A phenylalanine lies on a helical face of the Brassica napus protein BnaA07g00760D, with a histidine one turn before it and a tryptophan one turn after. This aromatic stretch, together with neighboring helices bearing leucines and charged side chains, forms the site examined here. The binder is a 67-residue miniprotein of three helices, and each variant is compared with the current lead, the best design up to that point. All structures and outcomes come from computation rather than measurement, and real binding may differ.

Target sequence: MKNQDQLEEAQGLLKAMVSFGQSKEARLSSNILCASNGFVLDCLQKIKEENAQLEEPLTAEQELTKSYEASIRQLQKYLSSSKSEVSKVESNMAALNEGKLSSLQVECTSLDQELQDMEVRARRGQTKSPDEPNQVTHVCIFRFTWQGEVDRARQAQRDAEKKLASMEA

Starting binder sequence: SDDPESGIKMARKALTLFRAQFDGASKDEIRELADDYLDAAEEVDEIRGTTESTTLAREIVDEILNQ

Predicted starting complex, target first:
């Protein structure tokens, strides 16, 4: 009977010592895990701080990029408007070259001949007042000025043809 | 740039005036045609920023109307 009680007491002491050792191991493992968690938390905090330091420059670059994109869109609108204006000029040039300048030259030729006929008529004294010297004079003066108008029309045609040729090339 | 159409219009008005003068049109018709010629000359000068066509047109009209 007494040996049974001593064995139970010894088993209780061993159980308590084992439990104390297991508790000490659990405390050491918890301390190592806490230190590892502390290191990880410090690393995460440093990464979080570094990310926060980068957010401001990134936001500034994003806003600058948005500003450039807005400027590009405005320039694209201006370019489209300018292309429309150039197309209007080209249409006017093409119309002049396809008929209007040719028609204008026919008109210049017709008018030149009519003014020449009036000059001849005036020189032959077909006026009702043949002793009036200025009837011939003012027809001749105007016909001389008319040559300047013919030259302007020819130059306008050459300029239109040159512009059309440059557009087709 | 130059506008050859305005110069041609002026020339047509001048020719019409000269033809009417030589055909012995009425003085009222000649005044109307002279006014048309002057208006066309002013248009040419307005487009070109000059005074040459209006100056000549006034000289010619004055000679025609003072006969």
């Amino acid at each position: 009977m007494k040996n049974q009680d001593q064995l139970e007491e010894a088993q209780g002491l061993l159980k308590a010592m084992v439990s104390f050792g297991q508790s000490k191991e659990a405390r050491l493992s918890s301390n190592i895990l806490c230190a590892s968690n502390g290191f990880v938390l410090d690393c995460l905090q440093k990464i979080k701080e570094e990310n926060a330091q980068l957010e401001e420059p990134l936001t500034a670059e994003q806003e600058l990029t948005k500003s450039y994109e807005a400027s590009i869109r405005q320039l694209q609108k201006y370019l489209s408007s300018s292309k429309s204006e150039v197309s209007k000029v080209e249409s006017n040039m093409a119309a002049l070259n396809e008929g209007k300048l040719s028609s204008l030259q026919v008109e210049c030729t017709s008018l030149d001949q009519e003014l020449q006929d009036m000059e001849v008529r005036a020189r032959r004294g077909q006026t009702k007042s043949p002793d009036e010297p200025n009837q011939v004079t003012h027809v001749c003066i105007f016909r001389f000025t008319w040559q300047g108008e013919v030259d302007r029309a020819r130059q306008a045609q050459r300029d239109a043809e040159k512009k059309l040729a440059s557009m087709e090339a | 740039s130059d506008d050859p159409e305005s110069g041609i219009k002026m020339a047509r008005k001048a020719l019409t005036l000269f033809r009417a003068q030589f055909d012995g049109a009425s003085k009222d018709e000649i005044r109307e045609l002279a006014d048309d010629y002057l208006d066309a000359a002013e248009e040419v000068d307005e487009i070109r920023g000059t005074t040459e066509s209006t100056t000549l047109a006034r000289e010619i009209v004055d000679e025609i109307l003072n006969q």

## Arg19Met

The first replacement exchanges a charged side chain on binder helix 1 for a flexible, nonpolar one. The starting design has no reliable placement on the target, so Arg19 has no assignable partners. The predicted effect is negative. The variant's position is just as uncertain, which leaves no contacts to explain the result, and arginine stays.

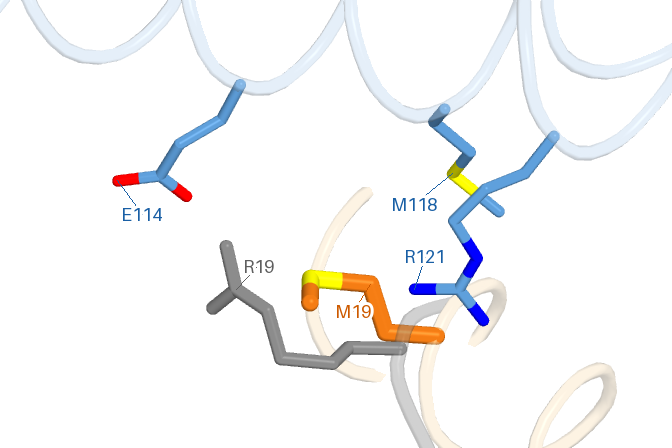
Arg19Met near target Glu114, Met118 and Arg121, with the old side chain in gray, the new one in orange and target residues in blue. In every panel, a dashed line is a polar contact in that particular model; the text goes by what most predictions agree on, which may be fewer bonds.

## Glu63Phe

On binder helix 3, Glu63, likewise without known partners, gives way to an aromatic ring. This variant ranks worse than the starting design and is dropped. Its docking remains unresolved, so the cause is unclear.

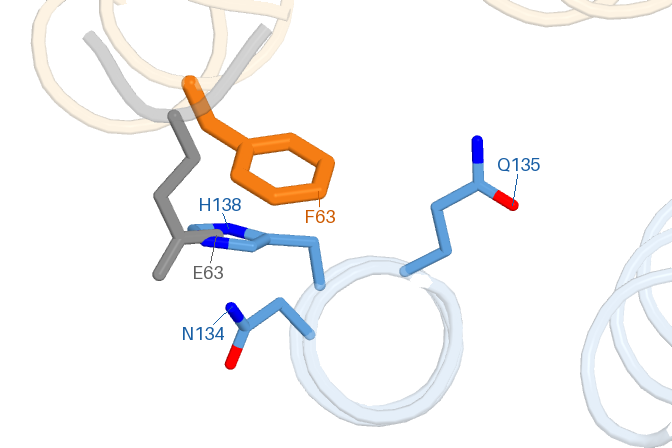
Glu63Phe with target Asn134, Gln135 and His138.

## Glu63Asp

Here the same glutamate is shortened by one methylene group and keeps its charge. The change is computed to be favorable, and the variant becomes the current lead. The binder now has a defined position, with Asp63 resting against target His138 and hydrogen bonding to it. A short acidic side chain may present its carboxylate to the histidine more readily than the longer glutamate, an interaction that phenylalanine cannot offer.

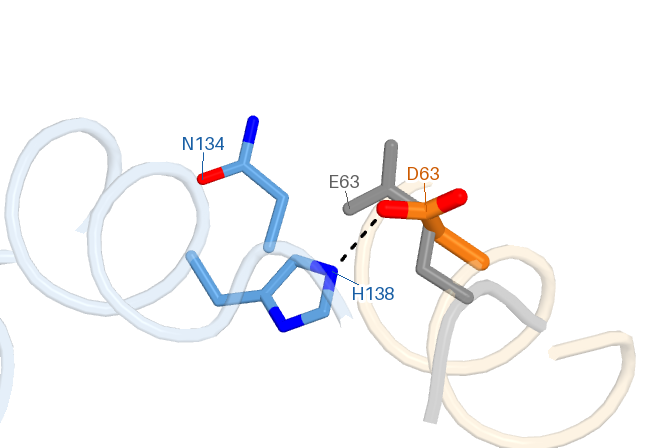
Glu63Asp beside target Asn134 and His138.

## Gln67Asn

The binder's terminal Gln67, which lies against Pro133 in a target loop, is replaced by a shorter amide. The ranking is essentially unchanged. Asn67 only grazes the proline, suggesting that this peripheral contact contributes little. The current lead keeps glutamine.

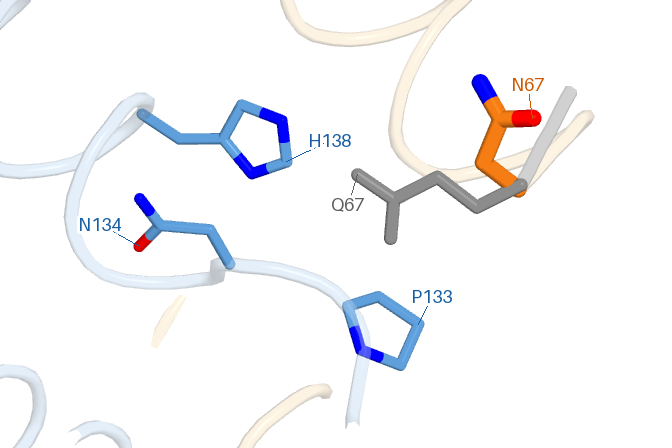
Gln67Asn with target Pro133, Asn134 and His138.

## Gln21His

Gln21 of binder helix 1 touches target Gln135, and this variant substitutes an imidazole ring for its amide. It is predicted to bind more weakly and is set aside. The model no longer places the binder with any certainty, perhaps because a rigid ring adapts to Gln135 less well than a flexible chain.

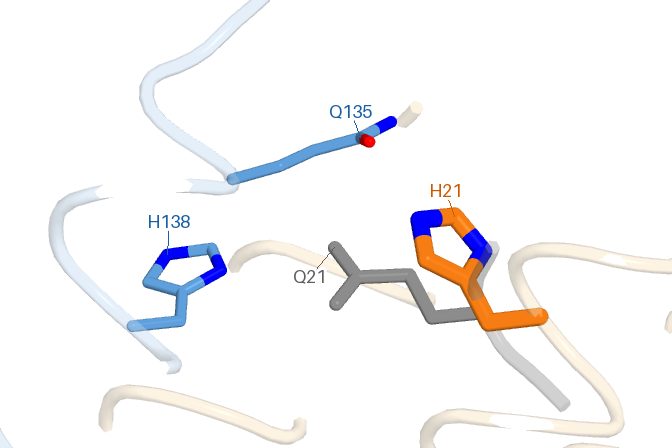
Gln21His near target Gln135 and His138.

## Phe22His

The adjacent binder residue, Phe22, contacts target Met118, Arg121, Ala122 and Gln135. Histidine supplies a smaller, more polar ring. The predicted effect is positive, and the replacement joins Asp63 in the current lead.

His22 keeps only the Met118 and Arg121 contacts, but the interface shifts around it. Binder Met10 now meets target Phe142, while binder Phe18 reaches Met118 and forms a backbone hydrogen bond with Gln135. At the far end, binder Pro4 leaves target Ala153 and Ala156, and binder Arg48 no longer leans on target Arg152. The smaller ring may let the middle of helix 1 settle more closely onto the target.

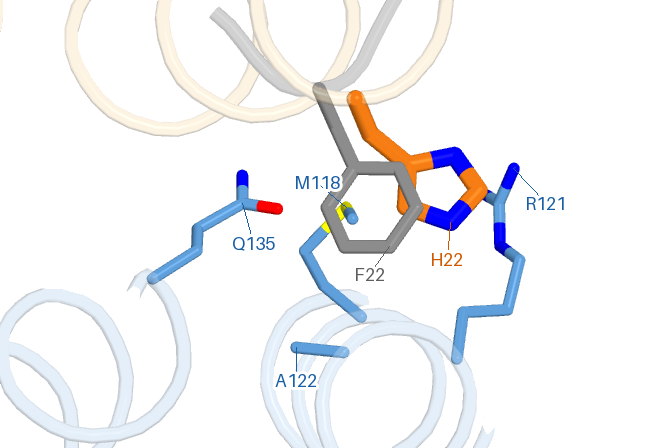
Phe22His among target Met118, Arg121, Ala122 and Gln135.

## Ala14Tyr

The methyl group of Ala14, midway along binder helix 1, rests on target Phe142. With a phenolic ring in its place, the variant ranks far worse, and the binder loses its defined position. The likely reason is that the helix lies too close to Phe142 to admit a large side chain. Alanine is retained.

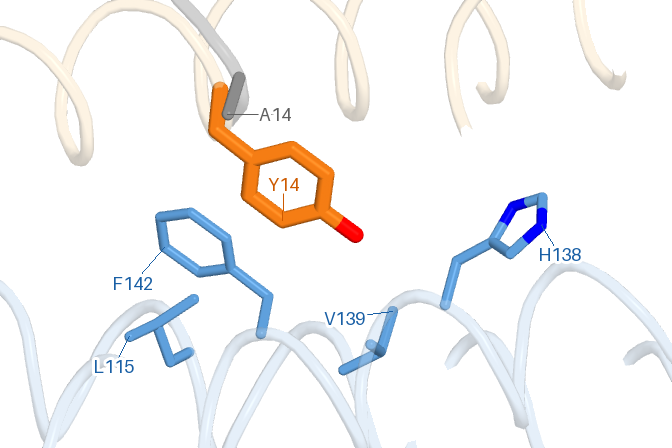
Ala14Tyr with target Leu115, His138, Val139 and Phe142.

## Ala11Ser

One turn earlier, binder Ala11 touches both Phe142 and Trp146 of the target. Serine adds a single hydroxyl group. The change is computed to be strongly unfavorable and is not kept. No dependable arrangement of the complex emerges. A hydroxyl buried against aromatic rings would give up its water and might find no hydrogen-bonding partner in return.

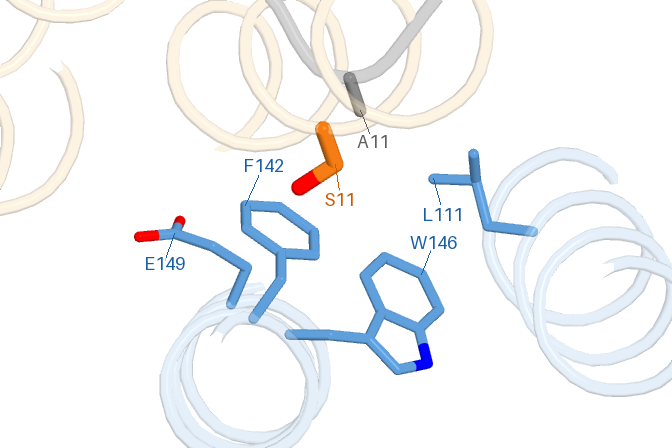
Ala11Ser with target Leu111, Phe142, Trp146 and Glu149.

## Ala11Val

Valine offers the same two target rings a larger, branched hydrocarbon in place of Ala11. This variant is predicted to bind much more weakly, again without a trustworthy placement. Since polar and nonpolar additions both fare badly, the space probably fits little more than a methyl group. Both residues also favor helices less than alanine, which stays.

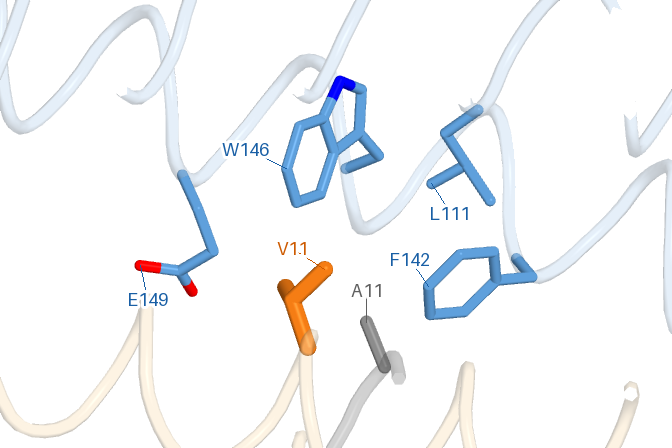
Ala11Val with target Leu111, Phe142, Trp146 and Glu149.

## His22Tyr

Binder His22, in contact with target Met118 and Arg121, is exchanged for the longer tyrosine. The predicted effect is strongly negative, so histidine remains. Tyr22 keeps both partners and adds Gln135, and binder Pro4 and Arg48 return to target Ala153 and Arg152. However, binder Phe18 loses Leu115 and Met118, and binder Gln21 loses Gln135. This partly restores the arrangement seen with phenylalanine, suggesting that a six-membered ring here props the neighboring turn of helix away from the target.

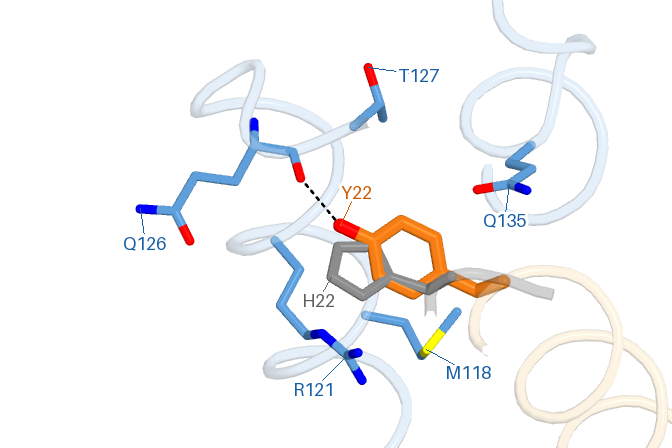
His22Tyr with target Met118, Arg121, Gln126, Thr127 and Gln135.

## Tyr37Glu

Tyr37 extends from binder helix 2 to touch target Phe142, and the replacement trades its ring for a carboxylate. The variant ranks far worse and is discarded. Its location on the target is uncertain, plausibly because it both removes aromatic packing and brings a charge next to a nonpolar surface.

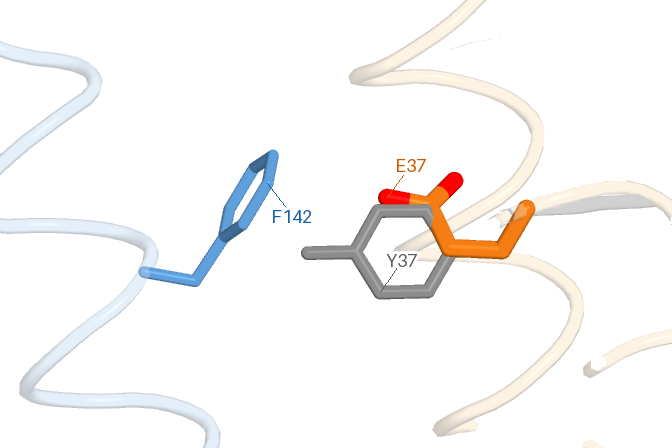
Tyr37Glu near target Phe142, with the variant superimposed on the earlier design's pose.

## Gln21Tyr

In the current lead, binder Gln21 both touches target Gln135 and hydrogen bonds to it. Substituting tyrosine is computed to be highly unfavorable, and the docking becomes ambiguous. As with histidine, a ring seems a poor substitute for a slender amide that can turn toward its partner. Glutamine is kept.

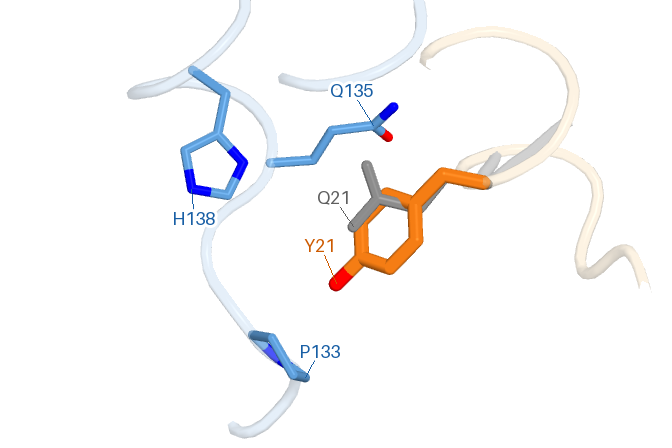
Gln21Tyr overlaid on the earlier design's pose, with target Pro133, Gln135 and His138.

## Ala14Ser

This variant adds a hydroxyl to binder Ala14, whose partner is target Phe142. Predicted binding is much weaker, and the binder has no settled position. Serine is small, so bulk alone is unlikely to explain the behavior of this position. The surface facing the ring probably needs to be nonpolar as well, and the lead keeps alanine.

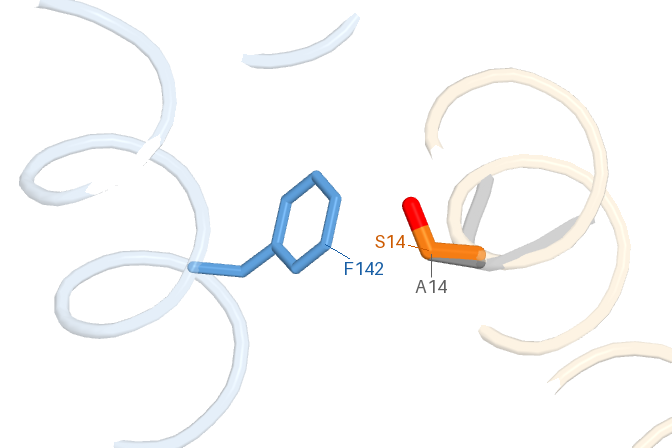
Ala14Ser near target Phe142, with the variant placed in the earlier design's pose.

## Ala14Ile

Isoleucine enlarges binder Ala14 while keeping the surface opposite target Phe142 nonpolar. It ranks far below the current lead and yields no reliable complex. Taken with tyrosine and serine, the result suggests a need for both small size and nonpolar character, which alanine continues to supply.

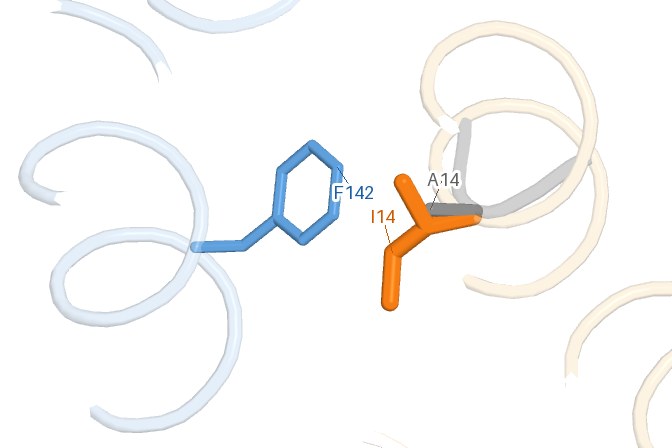
Ala14Ile near target Phe142, superimposed on the earlier design's pose.

## Ile60His

On binder helix 3, Ile60 lies against target His138 and is replaced with a histidine of its own. The predicted effect is large and negative, and the replacement is rejected. The binder's placement is again indeterminate. A flat, polar ring may be unable to reproduce the hydrocarbon packing of isoleucine.

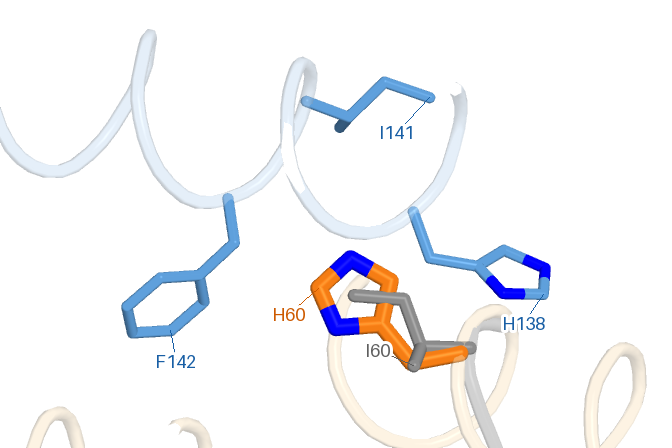
Ile60His laid onto the earlier design's pose, with target His138, Ile141 and Phe142.

## Pro4Ile

Pro4, at the start of binder helix 1, contacts target Leu104. The isoleucine variant is predicted to bind more tightly and becomes the current lead. Ile4 keeps Leu104 and also reaches target Ala153, although binder Leu56 loses contact with Phe142. The longer hydrocarbon probably bridges these nonpolar target residues better than the compact proline ring.

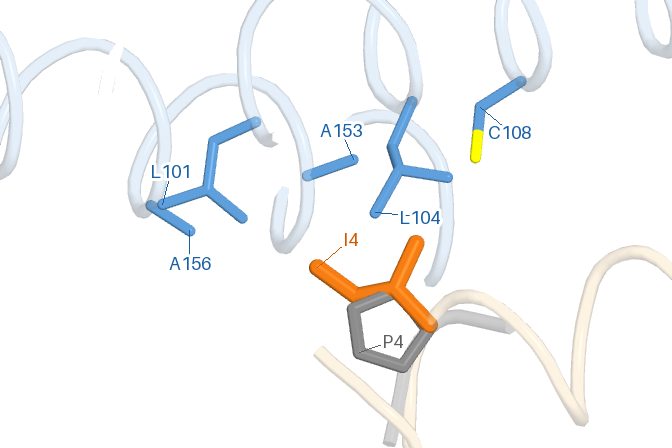
Pro4Ile among target Leu101, Leu104, Cys108, Ala153 and Ala156.

## Ile64Leu

Binder Ile64, another neighbor of target His138, is exchanged for its isomer. The computed effect is neutral, and isoleucine stays. Leu64 only brushes the histidine, while a salt bridge appears elsewhere between binder Arg12 and target Glu114. These differences may offset each other, or both may be minor.

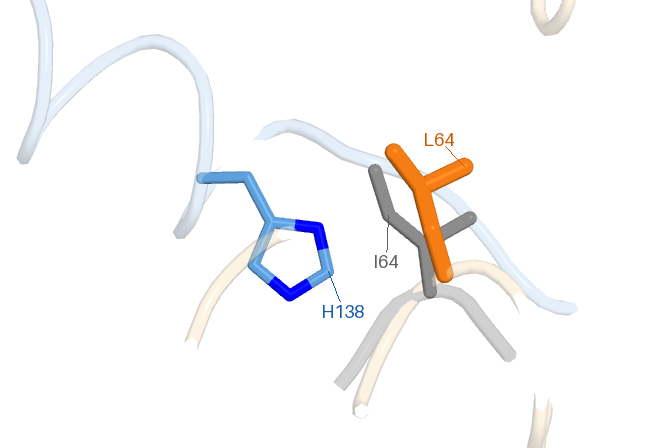
Ile64Leu beside target His138.

## The resulting design

The best design overall carries Pro4Ile + Phe22His + Glu63Asp. It ranks far better than the starting sequence, and its interface is predicted with confidence.

Final binder sequence: SDDIESGIKMARKALTLFRAQHDGASKDEIRELADDYLDAAEEVDEIRGTTESTTLAREIVDDILNQ

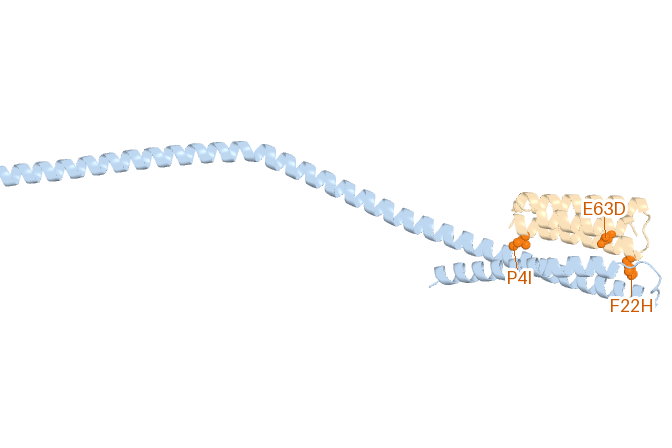
The final complex, with the target in pale blue, the binder in pale orange and side chains that differ from the start as orange spheres.

The predictions favor a binder that surrounds target Phe142 with nonpolar surface. Binder positions 11 and 14 are best left as alanine, since every larger or more polar residue tried there ranks far worse. Met10, Phe18, Tyr37 and Ile60 complete the enclosure, and the results argue against a charge at 37 or a polar ring at 60.

Along helix 1, the modelled interface favors isoleucine over proline at position 4, against target Leu104 and Ala153. Binder Ile8, Leu15 and Phe18 continue the packing across target Leu111, Leu115 and Met118. Salt bridges line the edges, pairing binder Asp3, Glu5, Arg12, Arg19, Asp23 and Arg48 with target Arg152, Lys100, Glu107, Glu114, Arg121 and Glu149, respectively. Of these binder residues only Arg19 is varied, and only before the binder has a defined position, so the value of each bridge remains uncertain.

Near target Met118 and Arg121, the preferred residue at binder position 22 is histidine rather than phenylalanine or tyrosine, and position 21 favors glutamine over either ring tried. Beside target His138, aspartate is favored at position 63, although its hydrogen bond is absent from the final model, while positions 64 and 67 tolerate conservative replacements. Above all, the predictions advise against adding bulk or polarity where the binder meets Phe142 and Trp146.